The target is an XRE family transcriptional regulator from Gammaproteobacteria, and the sequence used here may be only one domain of it. Its binding site combines the extended N-terminal segment, a largely hydrophobic helical surface, and a loop from later in the chain.

Target sequence: MTNETFASVWDAIENTSEEAENMKIRSELMMVLKERITNNNLSQAQAAKLFGVTQPRISDLMRGKINLFGLDALINMVSAAGLHVEMRIEEAKTLKIPQATYPDEALHL

We start from a minibinder of 66 residues: PLTIRIRRLRKKGSSKVEYELTVREGDRTKKYRLKSKSDLRQAIFLVVGHNGDIPVILEDVEEIPQ

Predicted starting complex, target first:
């Protein structure tokens, strides 16, 4: 029996940290796609055309069937919807790893 | 605030696992019986949305056959 607070519910229910991380990312991408549909009042037919998928696929998305959506499909749908994905990958907090020389992270905002 | 309790329900000698999901928000409490991890993932996604930090009580329950 375990009684503890988790930073994400996915950490609580997934067997490995790898699966939990995967589910966190899928969840965020699926939420973005659902919000695109609702905020723009798209029909499922319109969303299917915009995302480059079938209408049954849109129905699965709206019902939250996360097991049916891999990261490759979600990234393709997000890109087709006119959204750009930026990724930030950071070291685990328990370890600092020296980098050789200046990496190309100097994009200024 | 939203809180979540998840009980993994396992019969002794069985590979079958079911789940009880309890969702509390203020004075409202909803319970769901979910027959697979796929159903649990779906329910969690629909309930949690963008919520990052949610108090979760996770419990393993083994039922003893009669």

In the starting model, the binder's helix lies across target Val9, Trp10, Ile13 and Met23 and reaches the region from Arg63 to Asn67. The binder's fourth strand runs near the target's N-terminal segment. Each variant is made from the running best and compared with it. All structures and binding outcomes here come from computation, and none has been measured.

## Variant 1: positions 54 and 56

Modeling suggests that, upon Ile54→Val/Val56→Thr, the binder gains a great deal of affinity for the target. Binder Ile54, in a loop, only grazes target Thr5 and Phe6, whereas the new valine forms a backbone-to-backbone hydrogen bond with Ala7. On the fourth strand, Thr56 keeps the old valine's packing against target Val9 and Ala12 and exchanges packing on Phe6 for a backbone hydrogen bond to it.

The binder appears to pair more closely with the target's N-terminal segment, although binder His50 loses its hydrogen bond to target Glu35. Because the mutations arrive together, neither can be credited alone. Both are carried forward.

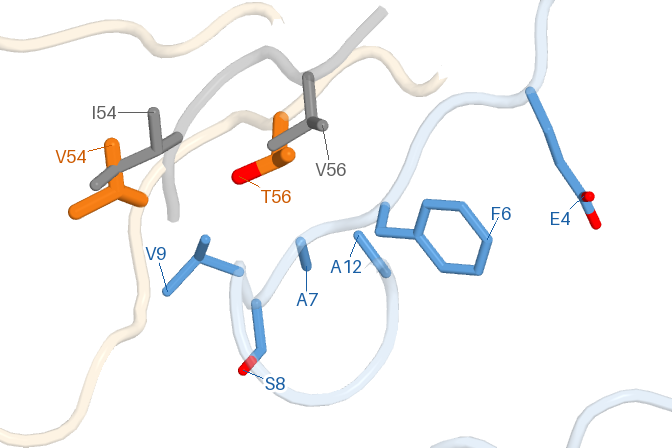
Ile54→Val/Val56→Thr near target Phe6, Ala7, Val9 and Ala12, with old side chains in gray, new ones in orange and target residues in blue. Each close-up shows one of several predicted models, with close polar atoms joined by dashes; the text goes by what most predictions agree on, which may be fewer bonds.

## Variant 2: position 60

In comparison to the running best, the binder carrying Asp60→Pro shows a predicted gain in affinity. In the loop after the fourth strand, binder Asp60 makes a backbone hydrogen bond with target Thr2. Proline gives up that bond and packs against Met1 and Thr2. Its ring offers a compact nonpolar surface and restricts the backbone, which may suit the very end of the target chain. Farther away, binder His50 picks up contacts with target Glu28 and Met31. Pro60 joins the running best.

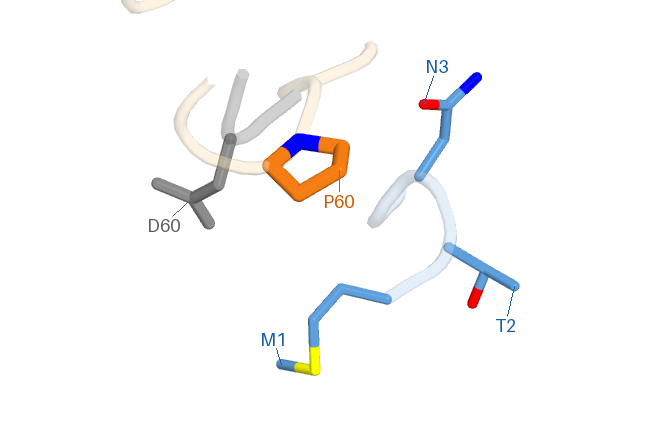
Asp60→Pro beside target Met1, Thr2 and Asn3.

## Variant 3: position 37

If the binder undergoes Lys37→Leu, its complex with the target is predicted to form about as readily. From the binder's helix, Lys37 hydrogen-bonds to the backbone of target Ile13, and both packs against Glu14 and forms a salt bridge with it. Leucine retains only a light touch on Ile13. The lysine's interactions therefore seem to add little, perhaps because water competes well for these polar groups. The running best keeps Lys37.

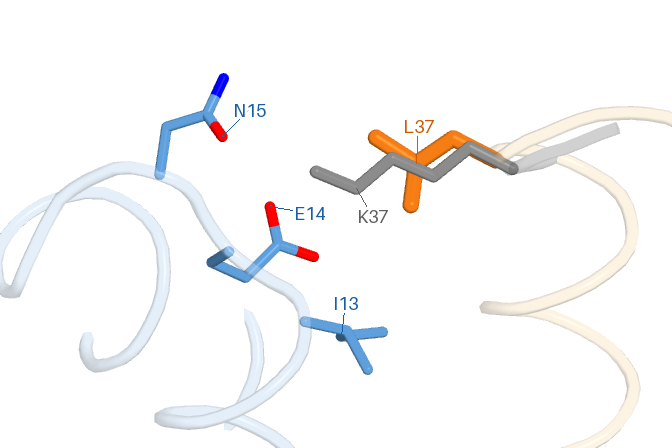
Lys37→Leu near target Ile13, Glu14 and Asn15.

## Variant 4: position 53

If the binder takes on Asp53→Asn, its engagement with the target will likely be preserved. This binder loop residue only brushes target Ala7 and Ser8, before and after the mutation. Replacing the carboxylate with an amide removes a charge while keeping nearly the same shape, and neither neighbor has a charge to respond with. The running best is unchanged.

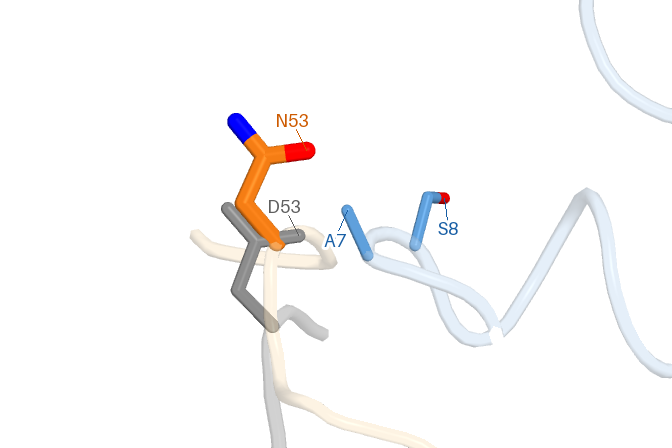
Asp53→Asn next to target Ala7 and Ser8.

## Variant 5: position 49

Modeling suggests that, upon Gly49→Ile, the binder loses affinity for the target. Binder Gly49, in the loop following the helix, lies at the fringe of target Ser27 and Met31. Isoleucine is much larger, yet it still only skims Met31. Meanwhile, neighboring His50 loses its contacts with target Glu28 and its packing on Glu35.

Glycine allows backbone angles that a branched residue cannot easily adopt, so the mutation may disturb the loop without adding useful packing. Gly49 stays.

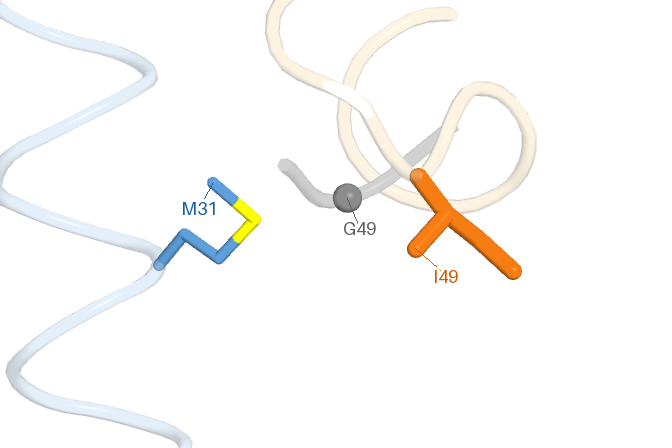
Gly49→Ile beside target Met31.

## Variant 6: position 50

In comparison to the running best, the binder carrying His50→Gly shows a gain in computed affinity. Binder His50 hydrogen-bonds to target Glu28 and Glu35 and packs against both, as well as Met31. Glycine makes only slight contact with Ser27, Glu28 and Met31.

The contacts do not explain this result, since interactions are lost and none replaces them. One possibility is that a more flexible loop lets the rest of the interface settle. Gly50 is carried forward.

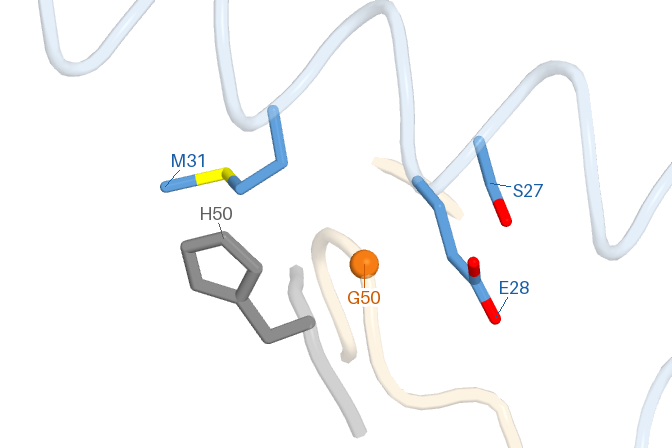
His50→Gly near target Ser27, Glu28 and Met31, with the old binder superimposed on the new pose.

## Variant 7: position 41

If the binder undergoes Arg41→Gly, its complex with the target is predicted to form far less readily. Arg41, on the binder's helix, uses both parts of its side chain. It packs against target Trp10 and Met23, while its charged end forms a salt bridge with Glu14 and a hydrogen bond with Asn67.

Glycine can do none of this and is left in faint contact with Trp10, Ile13 and Ile66. It also tends to destabilize helices, which may add to the cost. The running best retains Arg41.

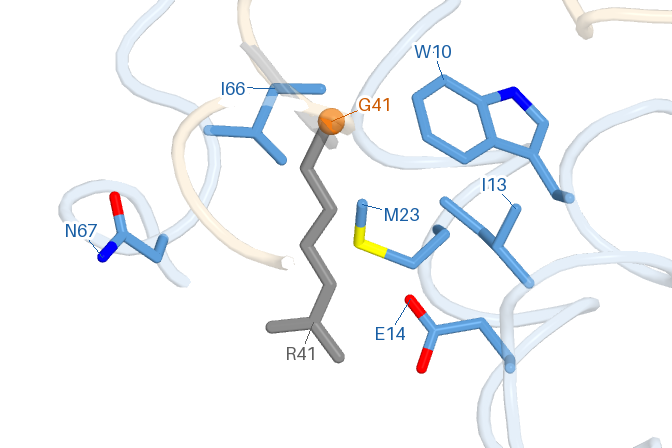
Arg41→Gly among target Trp10, Glu14, Met23 and Asn67.

## Variant 8: position 42

If the binder takes on Gln42→Glu, its engagement with the target will likely be impaired. Gln42, the next residue on the binder's helix, packs on target Gly64 and Lys65 and hydrogen-bonds to the backbone of Arg63. Glutamate keeps the packing and adds a salt bridge to Lys65, but loses the hydrogen bond.

An amide can donate a hydrogen bond to a backbone carbonyl, which a charged carboxylate cannot. We infer that this bond is worth more than the new charge pair. Gln42 stays.

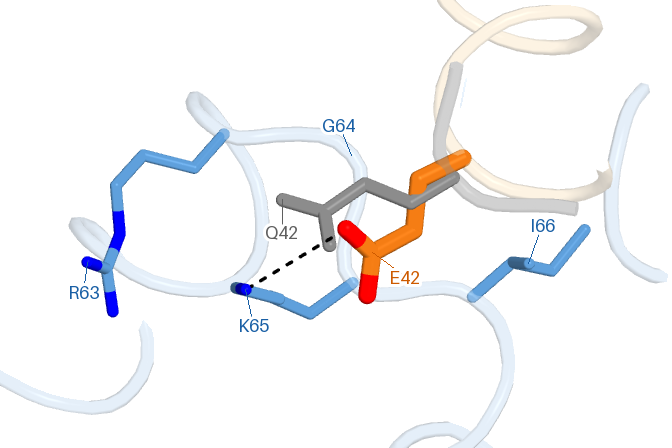
Gln42→Glu against target Arg63, Gly64 and Lys65.

## Variant 9: position 60

Modeling suggests that, upon Pro60→Phe, the binder's affinity for the target falls. Where proline packs on target Met1 and Thr2, phenylalanine finds no stable contact, and binder Ile4 also loses its packing on target Val9. A larger hydrophobic group is evidently not enough here, so proline's compact shape or backbone constraint is the likelier advantage. Pro60 is kept.

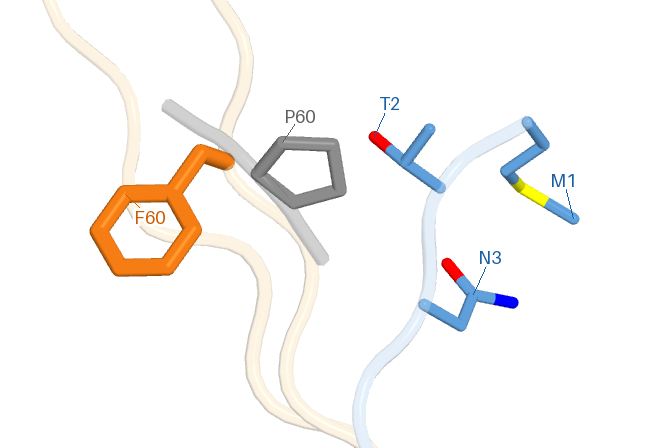
Pro60→Phe near target Met1, Thr2 and Asn3.

## Variant 10: position 41

In comparison to the running best, the binder carrying Arg41→Val shows a large loss of predicted affinity. Valine still packs on target Trp10 and Met23, and adds Ile66, but it cannot form arginine's salt bridge with Glu14 or hydrogen bond with Asn67. Binder Leu40 and Leu46 also lose packing on target Ile13 and Gly64, respectively. Nonpolar contact alone seems insufficient at this position, and the mutation is dropped.

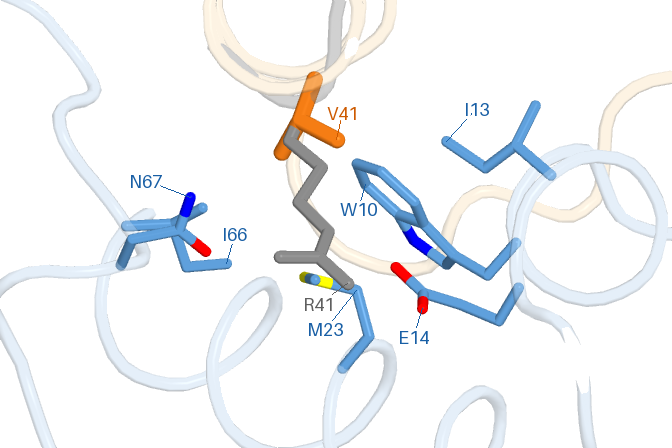
Arg41→Val among target Trp10, Glu14, Met23, Ile66 and Asn67.

## Variant 11: positions 5 and 41

If the binder undergoes Arg5→Gln/Arg41→Tyr, its complex with the target is expected to form much less readily. Arg5, on the binder's first strand, only grazes target Asn3, and glutamine has no consistent contact. Tyr41 packs on target Ile13, Glu14, Met23 and Asn67 and hydrogen-bonds to Glu14. However, it lacks arginine's salt bridge, its packing on Trp10 and its hydrogen bond to Asn67. Binder Lys37 loses its own salt bridge to Glu14 as well.

This variant cannot separate the two mutations, but the glycine and valine results make position 41 the likelier cause. Neither mutation is kept.

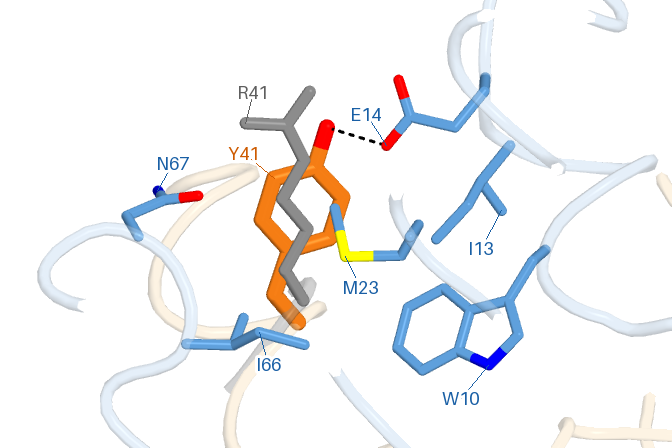
Arg41→Tyr among target Trp10, Ile13, Glu14, Met23 and Asn67.

## Variant 12: position 42

If the binder takes on Gln42→Arg, its engagement with the target will likely be weakened. Arginine packs along target Arg63, Gly64 and Lys65 but does not reproduce glutamine's hydrogen bond to the Arg63 backbone. It also brings a positive charge close to two basic residues. Since glutamate fares worse too, the missing hydrogen bond is a more consistent explanation than the sign of the charge. The running best keeps Gln42.

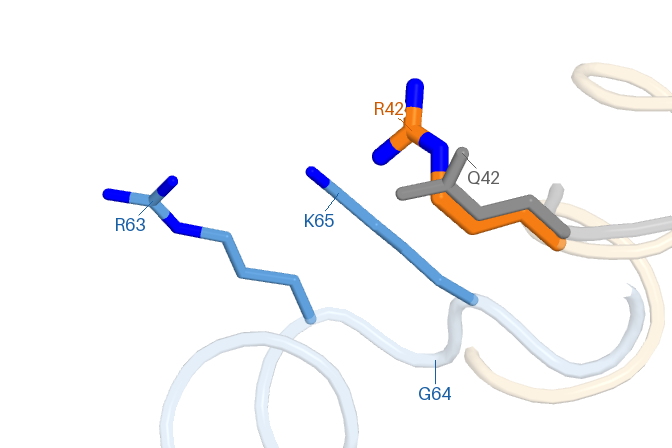
Gln42→Arg against target Arg63, Gly64 and Lys65.

## Variant 13: position 40

Modeling suggests that, upon Leu40→Asn, the binder loses affinity for the target. Leu40, on the binder's helix, packs against target Ile13, which the smaller, polar asparagine hardly reaches. Binder Ile6 and Tyr19 come into contact with Ile13, apparently without making up the difference, and Lys37 loses its hydrogen bond and salt bridge. The result suggests that Ile13 needs a hydrophobic partner at this position, and Leu40 stays.

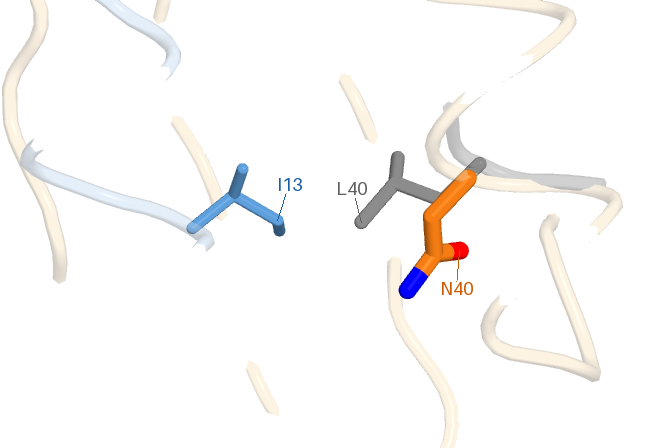
Leu40→Asn beside target Ile13.

## Variant 14: position 42

In comparison to the running best, the binder carrying Gln42→Asp shows a drop in predicted affinity. Aspartate keeps the packing on target Gly64 and Lys65, forms a salt bridge with Lys65, and hydrogen-bonds to Asn67 and the backbone of Ile66.

Like glutamate and arginine, however, it loses the bond to the Arg63 backbone. A richer set of contacts need not mean a better interface, possibly because a charged group pays heavily for shedding water. The mutation is not adopted.

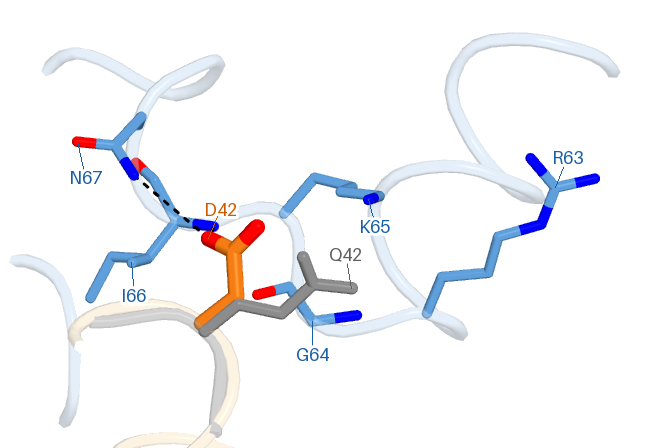
Gln42→Asp near target Arg63, Gly64, Lys65, Ile66 and Asn67.

## Variant 15: positions 56 and 60

If the binder undergoes Thr56→Val/Pro60→Gly, its complex with the target is predicted to form less readily. Val56 keeps the backbone hydrogen bond with target Phe6 and the packing on Val9 and Ala12, and it also packs on Phe6. That backbone bond therefore does not require threonine. Gly60 loses proline's packing on target Met1 and Thr2, only brushing Met1 and Asn3, and binder Gly52 loses a hydrogen bond to target Ser8.

The contacts point toward the loss of proline, but the two effects are not isolated. The running best is unchanged.

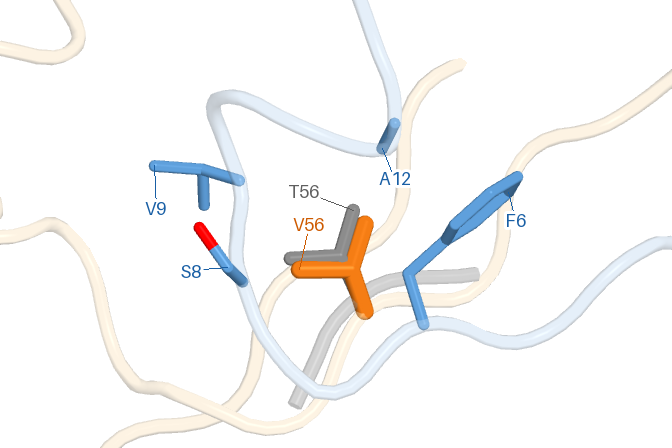
Thr56→Val near target Phe6, Ser8, Val9 and Ala12.

## Variant 16: position 56

If the binder takes on Thr56→Ser, its engagement with the target will likely be severely impaired. Serine keeps the hydroxyl and lacks only a methyl group, yet it holds no steady contact with the target. The backbone bond to target Phe6 and the packing on Val9 and Ala12 disappear, and binder Ile44 loses its packing on target Ile13.

Threonine and valine both branch at the beta carbon, a shape that favors strands, and both pack here. That branch plausibly helps hold the strand against the target. Thr56 is retained.

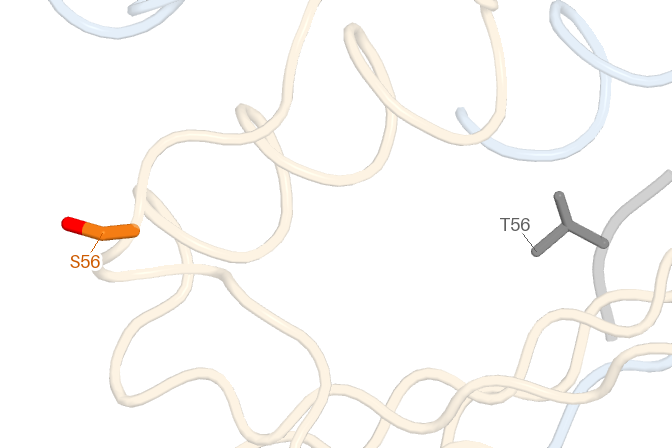
Thr56→Ser, with the old binder superimposed on the new pose and no target residue close enough to be drawn.

## What the target wants

The best design overall is variant 6, which carries His50→Gly/Ile54→Val/Val56→Thr/Asp60→Pro. It is predicted to bind far better than the starting design, and its interface is modeled with confidence.

Final sequence: PLTIRIRRLRKKGSSKVEYELTVREGDRTKKYRLKSKSDLRQAIFLVVGGNGDVPTILEPVEEIPQ

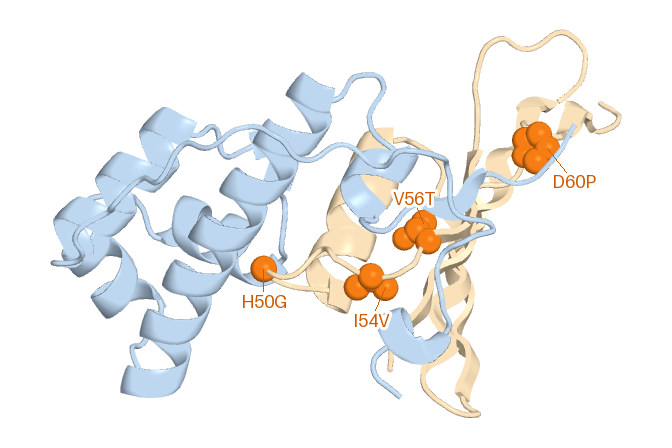
The whole final complex, with the target in pale blue, the binder in pale orange and the side chains that differ from the start as orange spheres.

On the binder's helix, the predictions favor arginine at position 41, where it combines packing on target Trp10 and Met23 with polar bonds to Glu14 and Asn67. They favor neutral glutamine at 42, reaching the Arg63 backbone, and a hydrophobic residue at 40 against Ile13. Binder Ile44, Phe45 and Leu46 supply further packing, though no variant tests them.

Along the target's N-terminal segment, the favored design pairs backbone to backbone through binder Gly52, Val54, Thr56 and Leu58. It has a beta-branched side chain at 56 and proline at 60, against target Met1 and Thr2. Glycine is preferred at binder positions 49 and 50, while 37 and 53 tolerate the substitutions tried.

The predictions argue most strongly against replacing Arg41 or trimming Thr56 to serine. They also discourage a charge at 42, a small polar residue at 40, and bulky side chains at 49 or 60.